Target, a truncated long-chain-fatty-acid–CoA ligase from Carboxydothermus: MTPREIEDVFYEYAEVLDVAVVGINEPLATENAVAFVVLKDKAYVEKLLEFCRTKLPPRYIPKKIIPVDFIPKTKTGKVLFGELKEKAI

Starting binder, a nanobody of 124 residues: QVKLEESGGGLVQAGGSLRLSCAASERTSDTHPTAWFRQAPGAEREFVAVINWRGGNTYYADSVKGRFTISRDNAKVTVYLQMNNLKREDTAVYFCAVGPTVSSRGSAEFFDYWGQGTQVTVSS

Here is the predicted structure of the unmutated complex.
Amino acid sequence: MTPREIEDVFYEYAEVLDVAVVGINEPLATENAVAFVVLKDKAYVEKLLEFCRTKLPPRYIPKKIIPVDFIPKTKTGKVLFGELKEKAI
Amino acid sequence: QVKLEESGGGLVQAGGSLRLSCAASERTSDTHPTAWFRQAPGAEREFVAVINWRGGNTYYADSVKGRFTISRDNAKVTVYLQMNNLKREDTAVYFCAVGPTVSSRGSAEFFDYWGQGTQVTVSS
Repeated sequence: MTPREIEDVFYEYAEVLDVAVVGINEPLATENAVAFVVLKDKAYVEKLLEFCRTKLPPRYIPKKIIPVDFIPKTKTGKVLFGELKEKAI
Repeated sequence: QVKLEESGGGLVQAGGSLRLSCAASERTSDTHPTAWFRQAPGAEREFVAVINWRGGNTYYADSVKGRFTISRDNAKVTVYLQMNNLKREDTAVYFCAVGPTVSSRGSAEFFDYWGQGTQVTVSS
């Protein structure tokens, strides 16, 4: 599955306003990733993870789901991964 | 450059309905979220609703939840705001806006392109 295909699964969850799937840990970059999500309500993080478990093969389920207020982007919509990755630490 | 044009505003009795339209000069529904904001005289501009370009997921200000519905028509490059059970407090100029970033708090600062606005007036 591509990162875009994984993100499309996140968008099936009505609480998701925005998402970016990012590989941060080199040993997990090929199978697992971190998902940064903008949620209507941050209390839904664990339910979102359970939803992903029903929809994604185990190797594509994000290692961590990190709720953020927004995902930094350029005016053309490109994700600013440097700024976003700092939030994963 | 994206140009936005709102339409559908007007005078309506309290409890009535209106549908606003936001026509874009190009198909932004595939690349950027679209939002509605409103501004009453003497007030700051406030968030009303947003629809994202992927998944079509929506988010509403608490003051309009259950009464307003944002939707889009991908075939016509148009975003709508259906406003039901209108109240006098809904009287404002309504703006559509487009930008790449959506926040959980509905920040106007993330929207780069704005329409000129359409007046909605709700009478007794």

The site spans a target helix bearing R4, E7, D8 and Y11, strand residues including L17 and D18, and loops that supply K40 and much of the stretch from D69 to G77. The binder's CDR2 loop meets the helix, L17 and K40, while CDR1 and CDR3 mainly face that last stretch. Numbering is sequential along each chain and follows no antibody scheme.

All structures and binding effects here are computed and would need experiments to confirm them. Each variant changes the current lead, the best binder so far, beginning with the starting design.

If T101G and S104N are made together, is the result a stronger or weaker binder?

Prediction: Weaker. In CDR3, N104 keeps a backbone hydrogen bond with target D69 and adds contacts with target V38 and L39. However, G101 gives up packing against target F70, and binder P100 no longer rests on target K75. Either change could be responsible, and neither is kept.

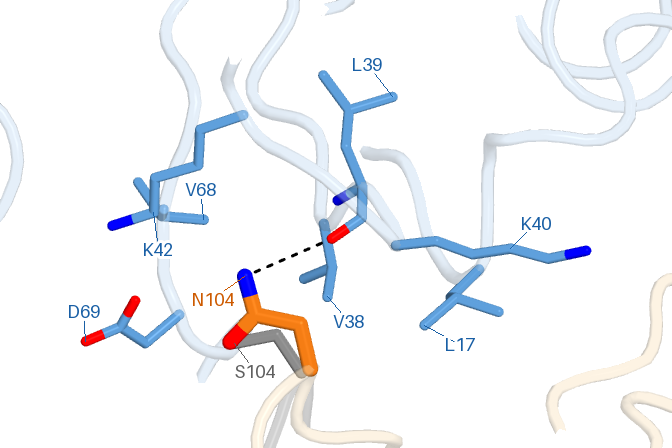
S104N near target V38, L39 and D69, with the old side chain gray, the new one orange and target residues blue. Here and below, any dashes link polar atoms that lie close in one sampled model; a bond that most other predictions lack is treated as absent in the text.

Is there any binding penalty from Y59N?

Prediction: None; it is a bonus, and this variant becomes the current lead. Both side chains at this CDR2 position lie against target L17 and K40, so the contacts do not explain the gain. A small amide may fit there more easily than an aromatic ring.

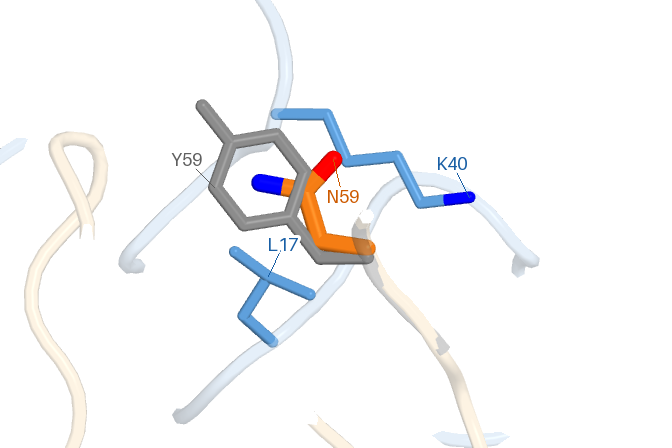
Y59N beside target L17 and K40.

Where does the D30S variant stand relative to the current lead?

Prediction: About level, so D30 stays. In the current lead, this CDR1 aspartate forms a salt bridge with target R4, whereas serine makes no lasting contact. The bridge appears to contribute little.

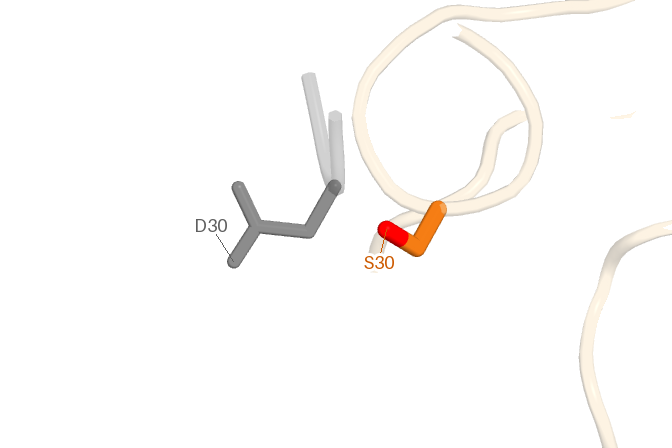
D30S, with the old binder laid onto the new pose and no target residue near enough to draw.

Would H32W with V102Y make a stronger or weaker binder?

Prediction: Weaker, and both are dropped. In CDR1, W32 still leans on target T76 but lacks histidine's hydrogen bond to the backbone of target K75. In CDR3, Y102 meets target L17 as valine does. The missing bond is a plausible cause, although the added bulk of either residue could also matter.

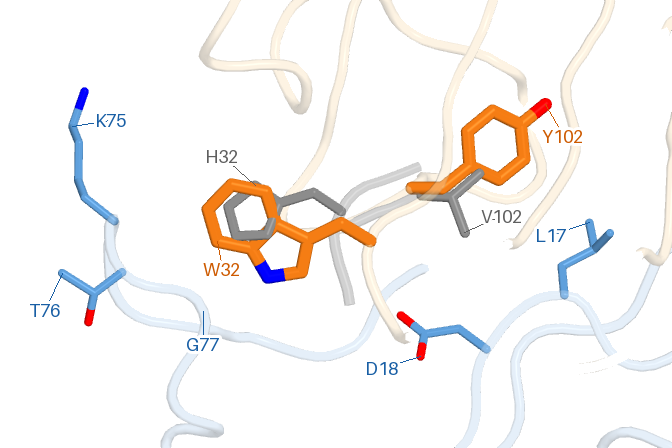
H32W and V102Y with target L17, K75 and T76.

Does pairing R54E with S103K carry a binding penalty?

Prediction: Yes, a large one, and the pair is discarded. The variant cannot be placed reliably on the target, so its contacts are unknown. In the current lead, CDR2's R54 forms salt bridges with target E7 and D8, which would probably repel a glutamate. K103 also puts a long, charged side chain where CDR3's serine only brushes the target, and may share the blame.

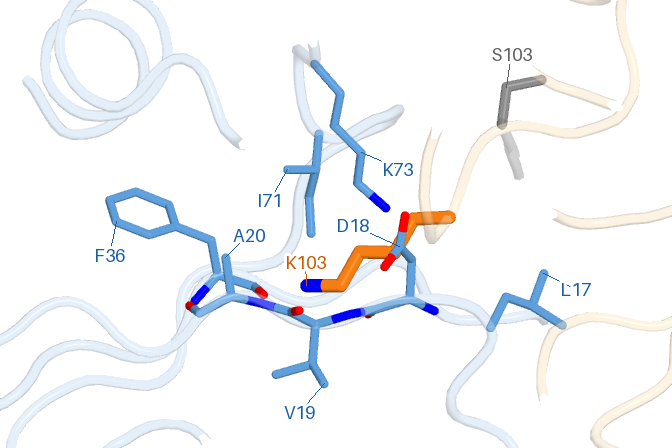
S103K laid onto the earlier design's pose, near target L17, D18 and I71.

How does the N57F variant compare with the current lead?

Prediction: Far behind, so N57 stays. This CDR2 asparagine hydrogen-bonds to the target backbone at Y11, Y13 and V16. A phenyl ring cannot make those bonds and needs more room, which likely explains the loss, though the variant yields no dependable model of the complex.

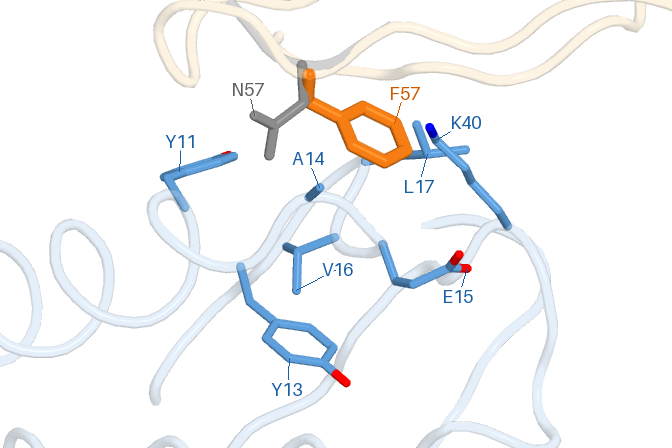
N57F laid onto the earlier design's pose, among target Y11, Y13 and V16.

With P33F, would you call the binder stronger or weaker?

Prediction: Stronger, and the change is carried forward. Proline at this CDR1 position has no stable contact, while phenylalanine reaches target L17 and D18. Binder N57 also gains packing against target Y11. The ring probably helps by filling unused space beside the nonpolar leucine.

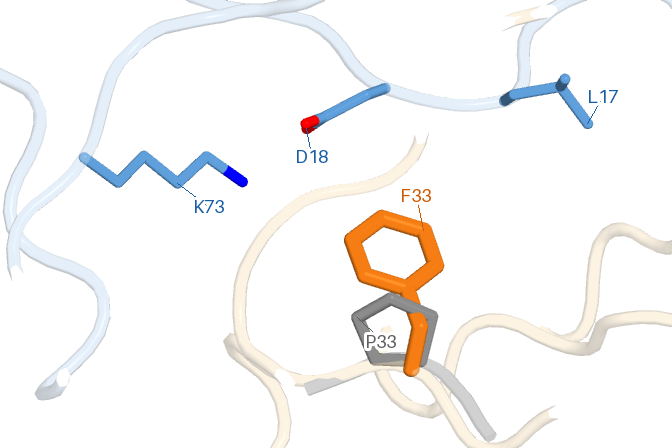
P33F beside target L17, D18 and K73.

Is there any binding penalty from F33R?

Prediction: Yes, a large one, so F33 remains. Arginine might seem a natural partner for target D18, but no trustworthy binding arrangement emerges. The ring's packing against target L17 and D18 apparently suits this spot much better than a flexible, charged chain.

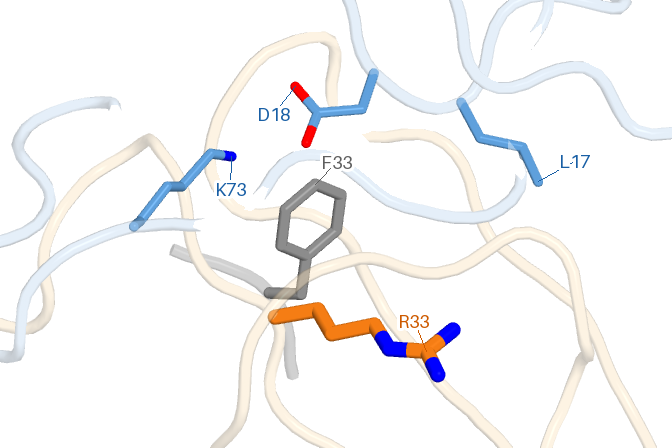
F33R with target L17, D18 and K73.

Where does a variant with G99P and P100A stand?

Prediction: Behind the current lead, which is retained. CDR3 position 99 has no steady contact either way. A100 preserves the backbone hydrogen bond to target K73 but loses packing against target K75, and new contacts from binder N52 and T101 do not compensate. Moving the rigid proline may reshape the loop unfavorably.

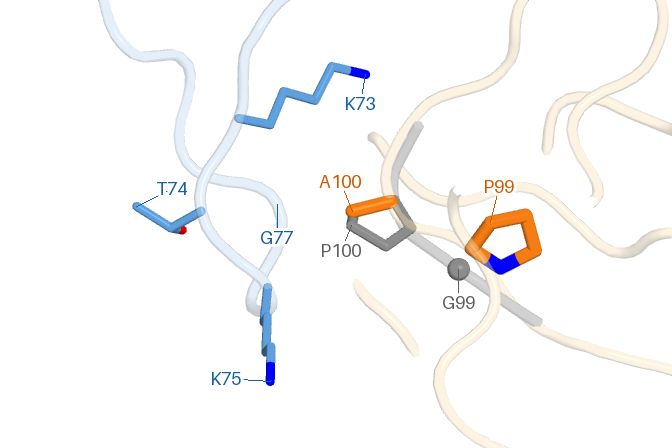
G99P and P100A near target K73 and K75.

If D30S is made now, with F33 in place, is the binder stronger or weaker?

Prediction: Neither; it is comparable to before, and D30 stays. The salt bridge with target R4 gives way to a glancing contact, again suggesting that this charge pair is dispensable.

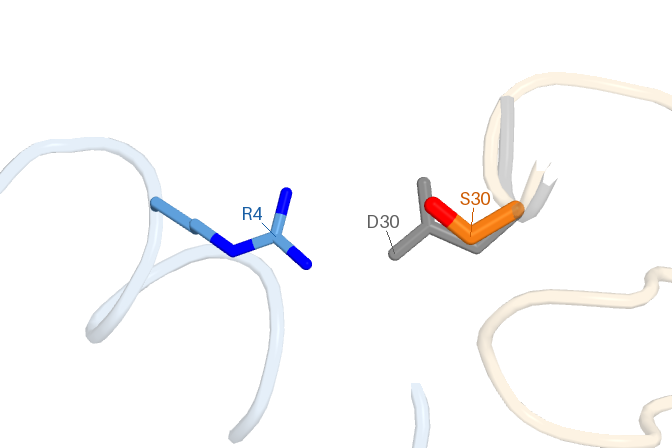
D30S beside target R4.

Do T31S and T101V together cost any binding?

Prediction: No, and they bring no bonus, so neither is adopted. CDR1 position 31 only grazes the target with either residue. V101 keeps target F70 and adds packing against target K73, while binder S104 loses its backbone bond with target D69. These shifts may cancel, or each may be minor.

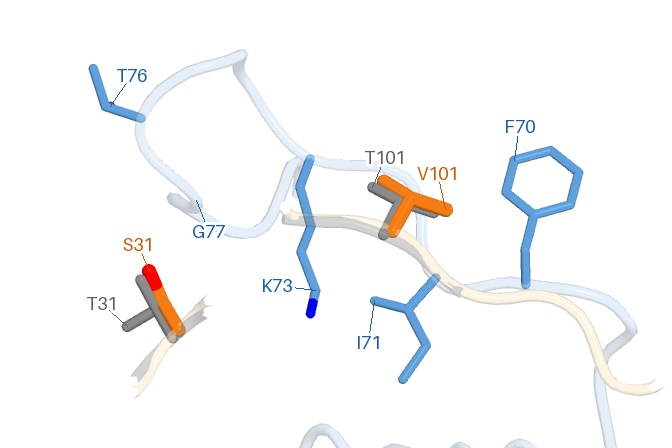
T31S and T101V with target F70, K73 and T76.

Where does R54S stand against the current lead?

Prediction: Behind, so R54 stays. Serine hydrogen-bonds to target R4 but gives up the salt bridges with target E7 and D8 and the packing against Y11. Binder D30, N57 and T101 also lose contacts, though T101 finds others. Arginine's charge and reach both seem useful along this helix.

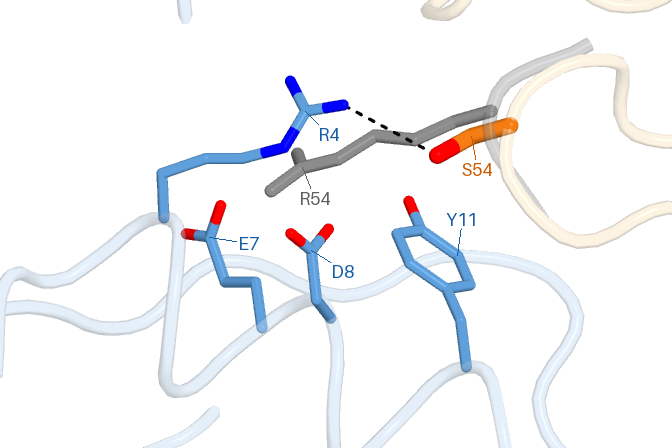
R54S facing target R4, E7, D8 and Y11.

Does T101G alone give a stronger or weaker binder?

Prediction: Neither, and the current lead is unchanged. Glycine loses the contact with target F70 at no evident cost. This points toward S104N, or the combination, as the trouble in the first variant, although the surrounding binder has since changed.

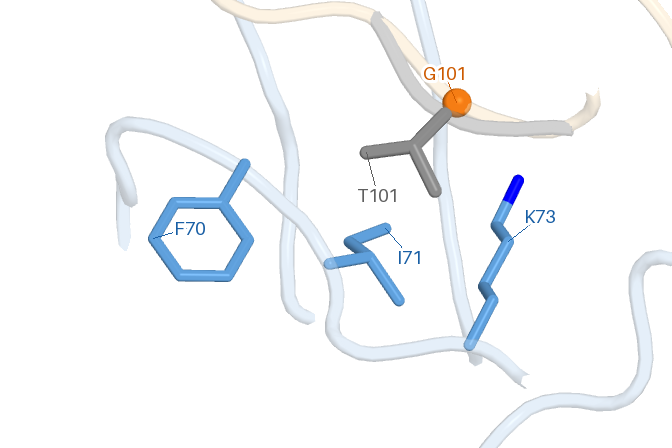
T101G near target F70, I71 and K73.

Is there a binding penalty from R54G with T101I?

Prediction: Yes, and both are set aside. G54 keeps none of arginine's hold on the target helix, while I101 rests against target F70 and K73. Given the result for R54S and the tolerance at position 101, losing arginine is the likelier cause.

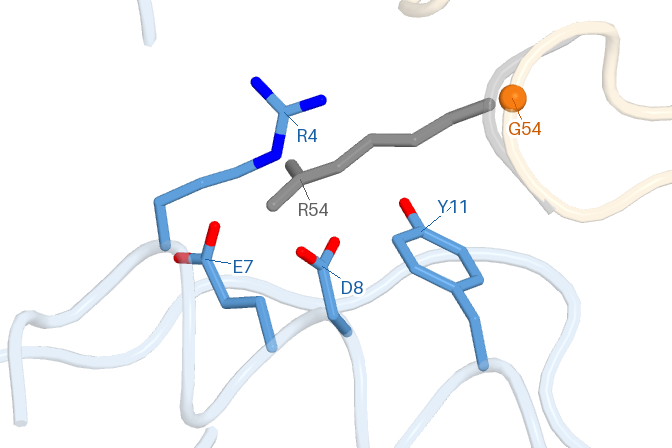
R54G facing target R4, E7, D8 and Y11.

How does the variant with N59Y and S107T place?

Prediction: Behind the current lead, so neither is kept. Y59 touches the same target residues, L17 and K40, and CDR3 position 107 has no settled contact before or after. The contacts offer no clear reason, but the result agrees with the earlier preference for N59.

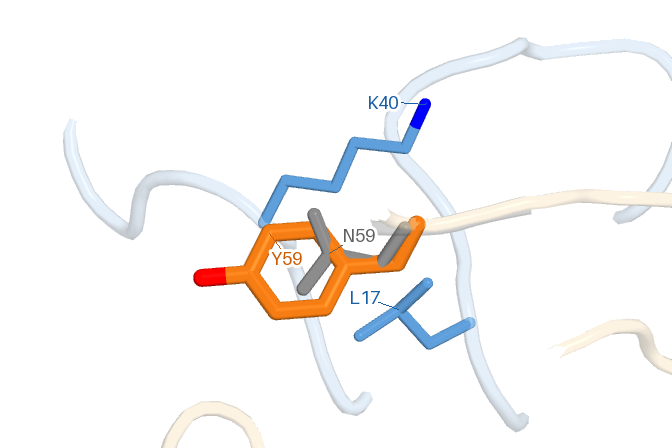
N59Y beside target L17 and K40.

If P100A and S103N are combined, is the binder stronger or weaker?

Prediction: Stronger, and both join the current lead. A100 keeps its contacts with target K73 and K75, and N103 settles against target D69, which serine only skims. Binder T101 trades target F70 for K73 and a hydrogen bond to the I71 backbone. Binder N52 gains target Y11, while binder S104 loses its bond with target D69. Neither change earns the credit alone, but A100's acceptance here casts suspicion on G99P in the earlier pair.

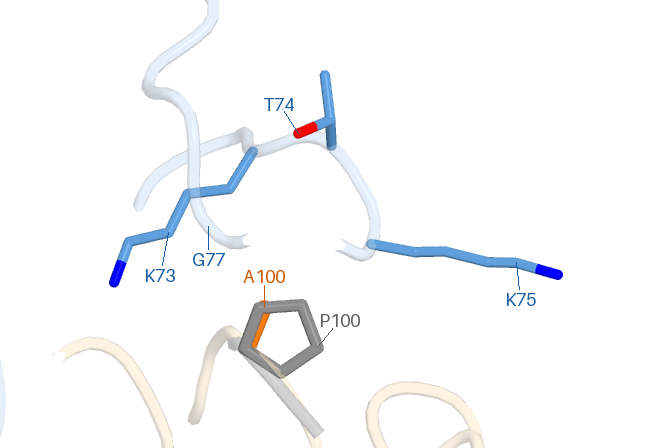
P100A near target K73 and K75.

Is there any binding penalty from D112G?

Prediction: None, and no bonus either, so D112 stays. Glycine removes this CDR3 residue's packing against target K75, while binder N57 gains a contact with target V16. Despite the opposite charges, the lost contact seems to matter little.

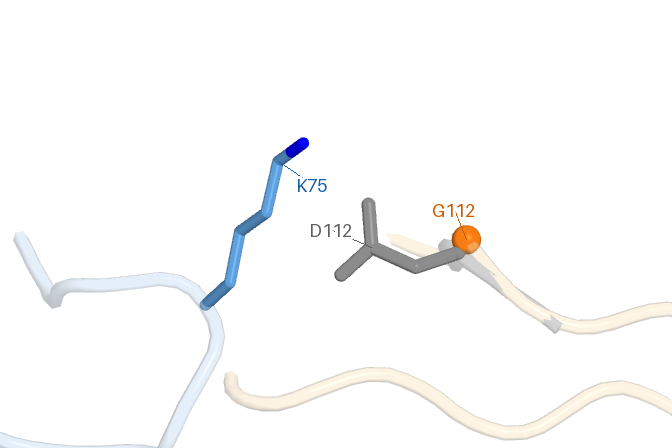
D112G beside target K75.

The best design carries P33F, Y59N, P100A and S103N. It is predicted to be a far better binder than the start, with a confidently modelled interface.

Its sequence: QVKLEESGGGLVQAGGSLRLSCAASERTSDTHFTAWFRQAPGAEREFVAVINWRGGNTNYADSVKGRFTISRDNAKVTVYLQMNNLKREDTAVYFCAVGATVNSRGSAEFFDYWGQGTQVTVSS

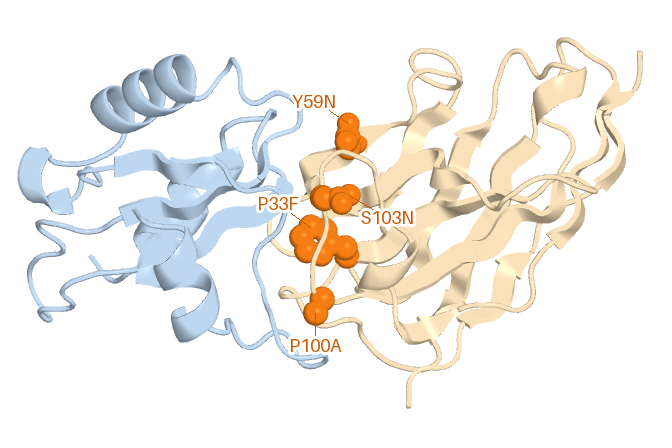
The whole final complex, with the target pale blue, the binder pale orange and side chains that differ from the start as orange spheres.

Against this target, the predictions favor a CDR2 with arginine at 54, reaching the acidic target residues E7 and D8, and asparagine at 57, bonding to the target backbone. Beside target L17, they favor an aromatic ring at binder position 33 and asparagine over tyrosine at 59. Along the target's D69 to G77 stretch, they favor binder A100 and N103 together, and probably H32 with its hydrogen bond.

Binder positions 30, 101 and 112 appear tolerant of smaller residues. The predictions argue against a short or acidic side chain at 54, phenylalanine at 57 and arginine at 33. They also suggest caution with W32, P99, Y102, K103 and N104 in the binder, although each of these appears only alongside another change.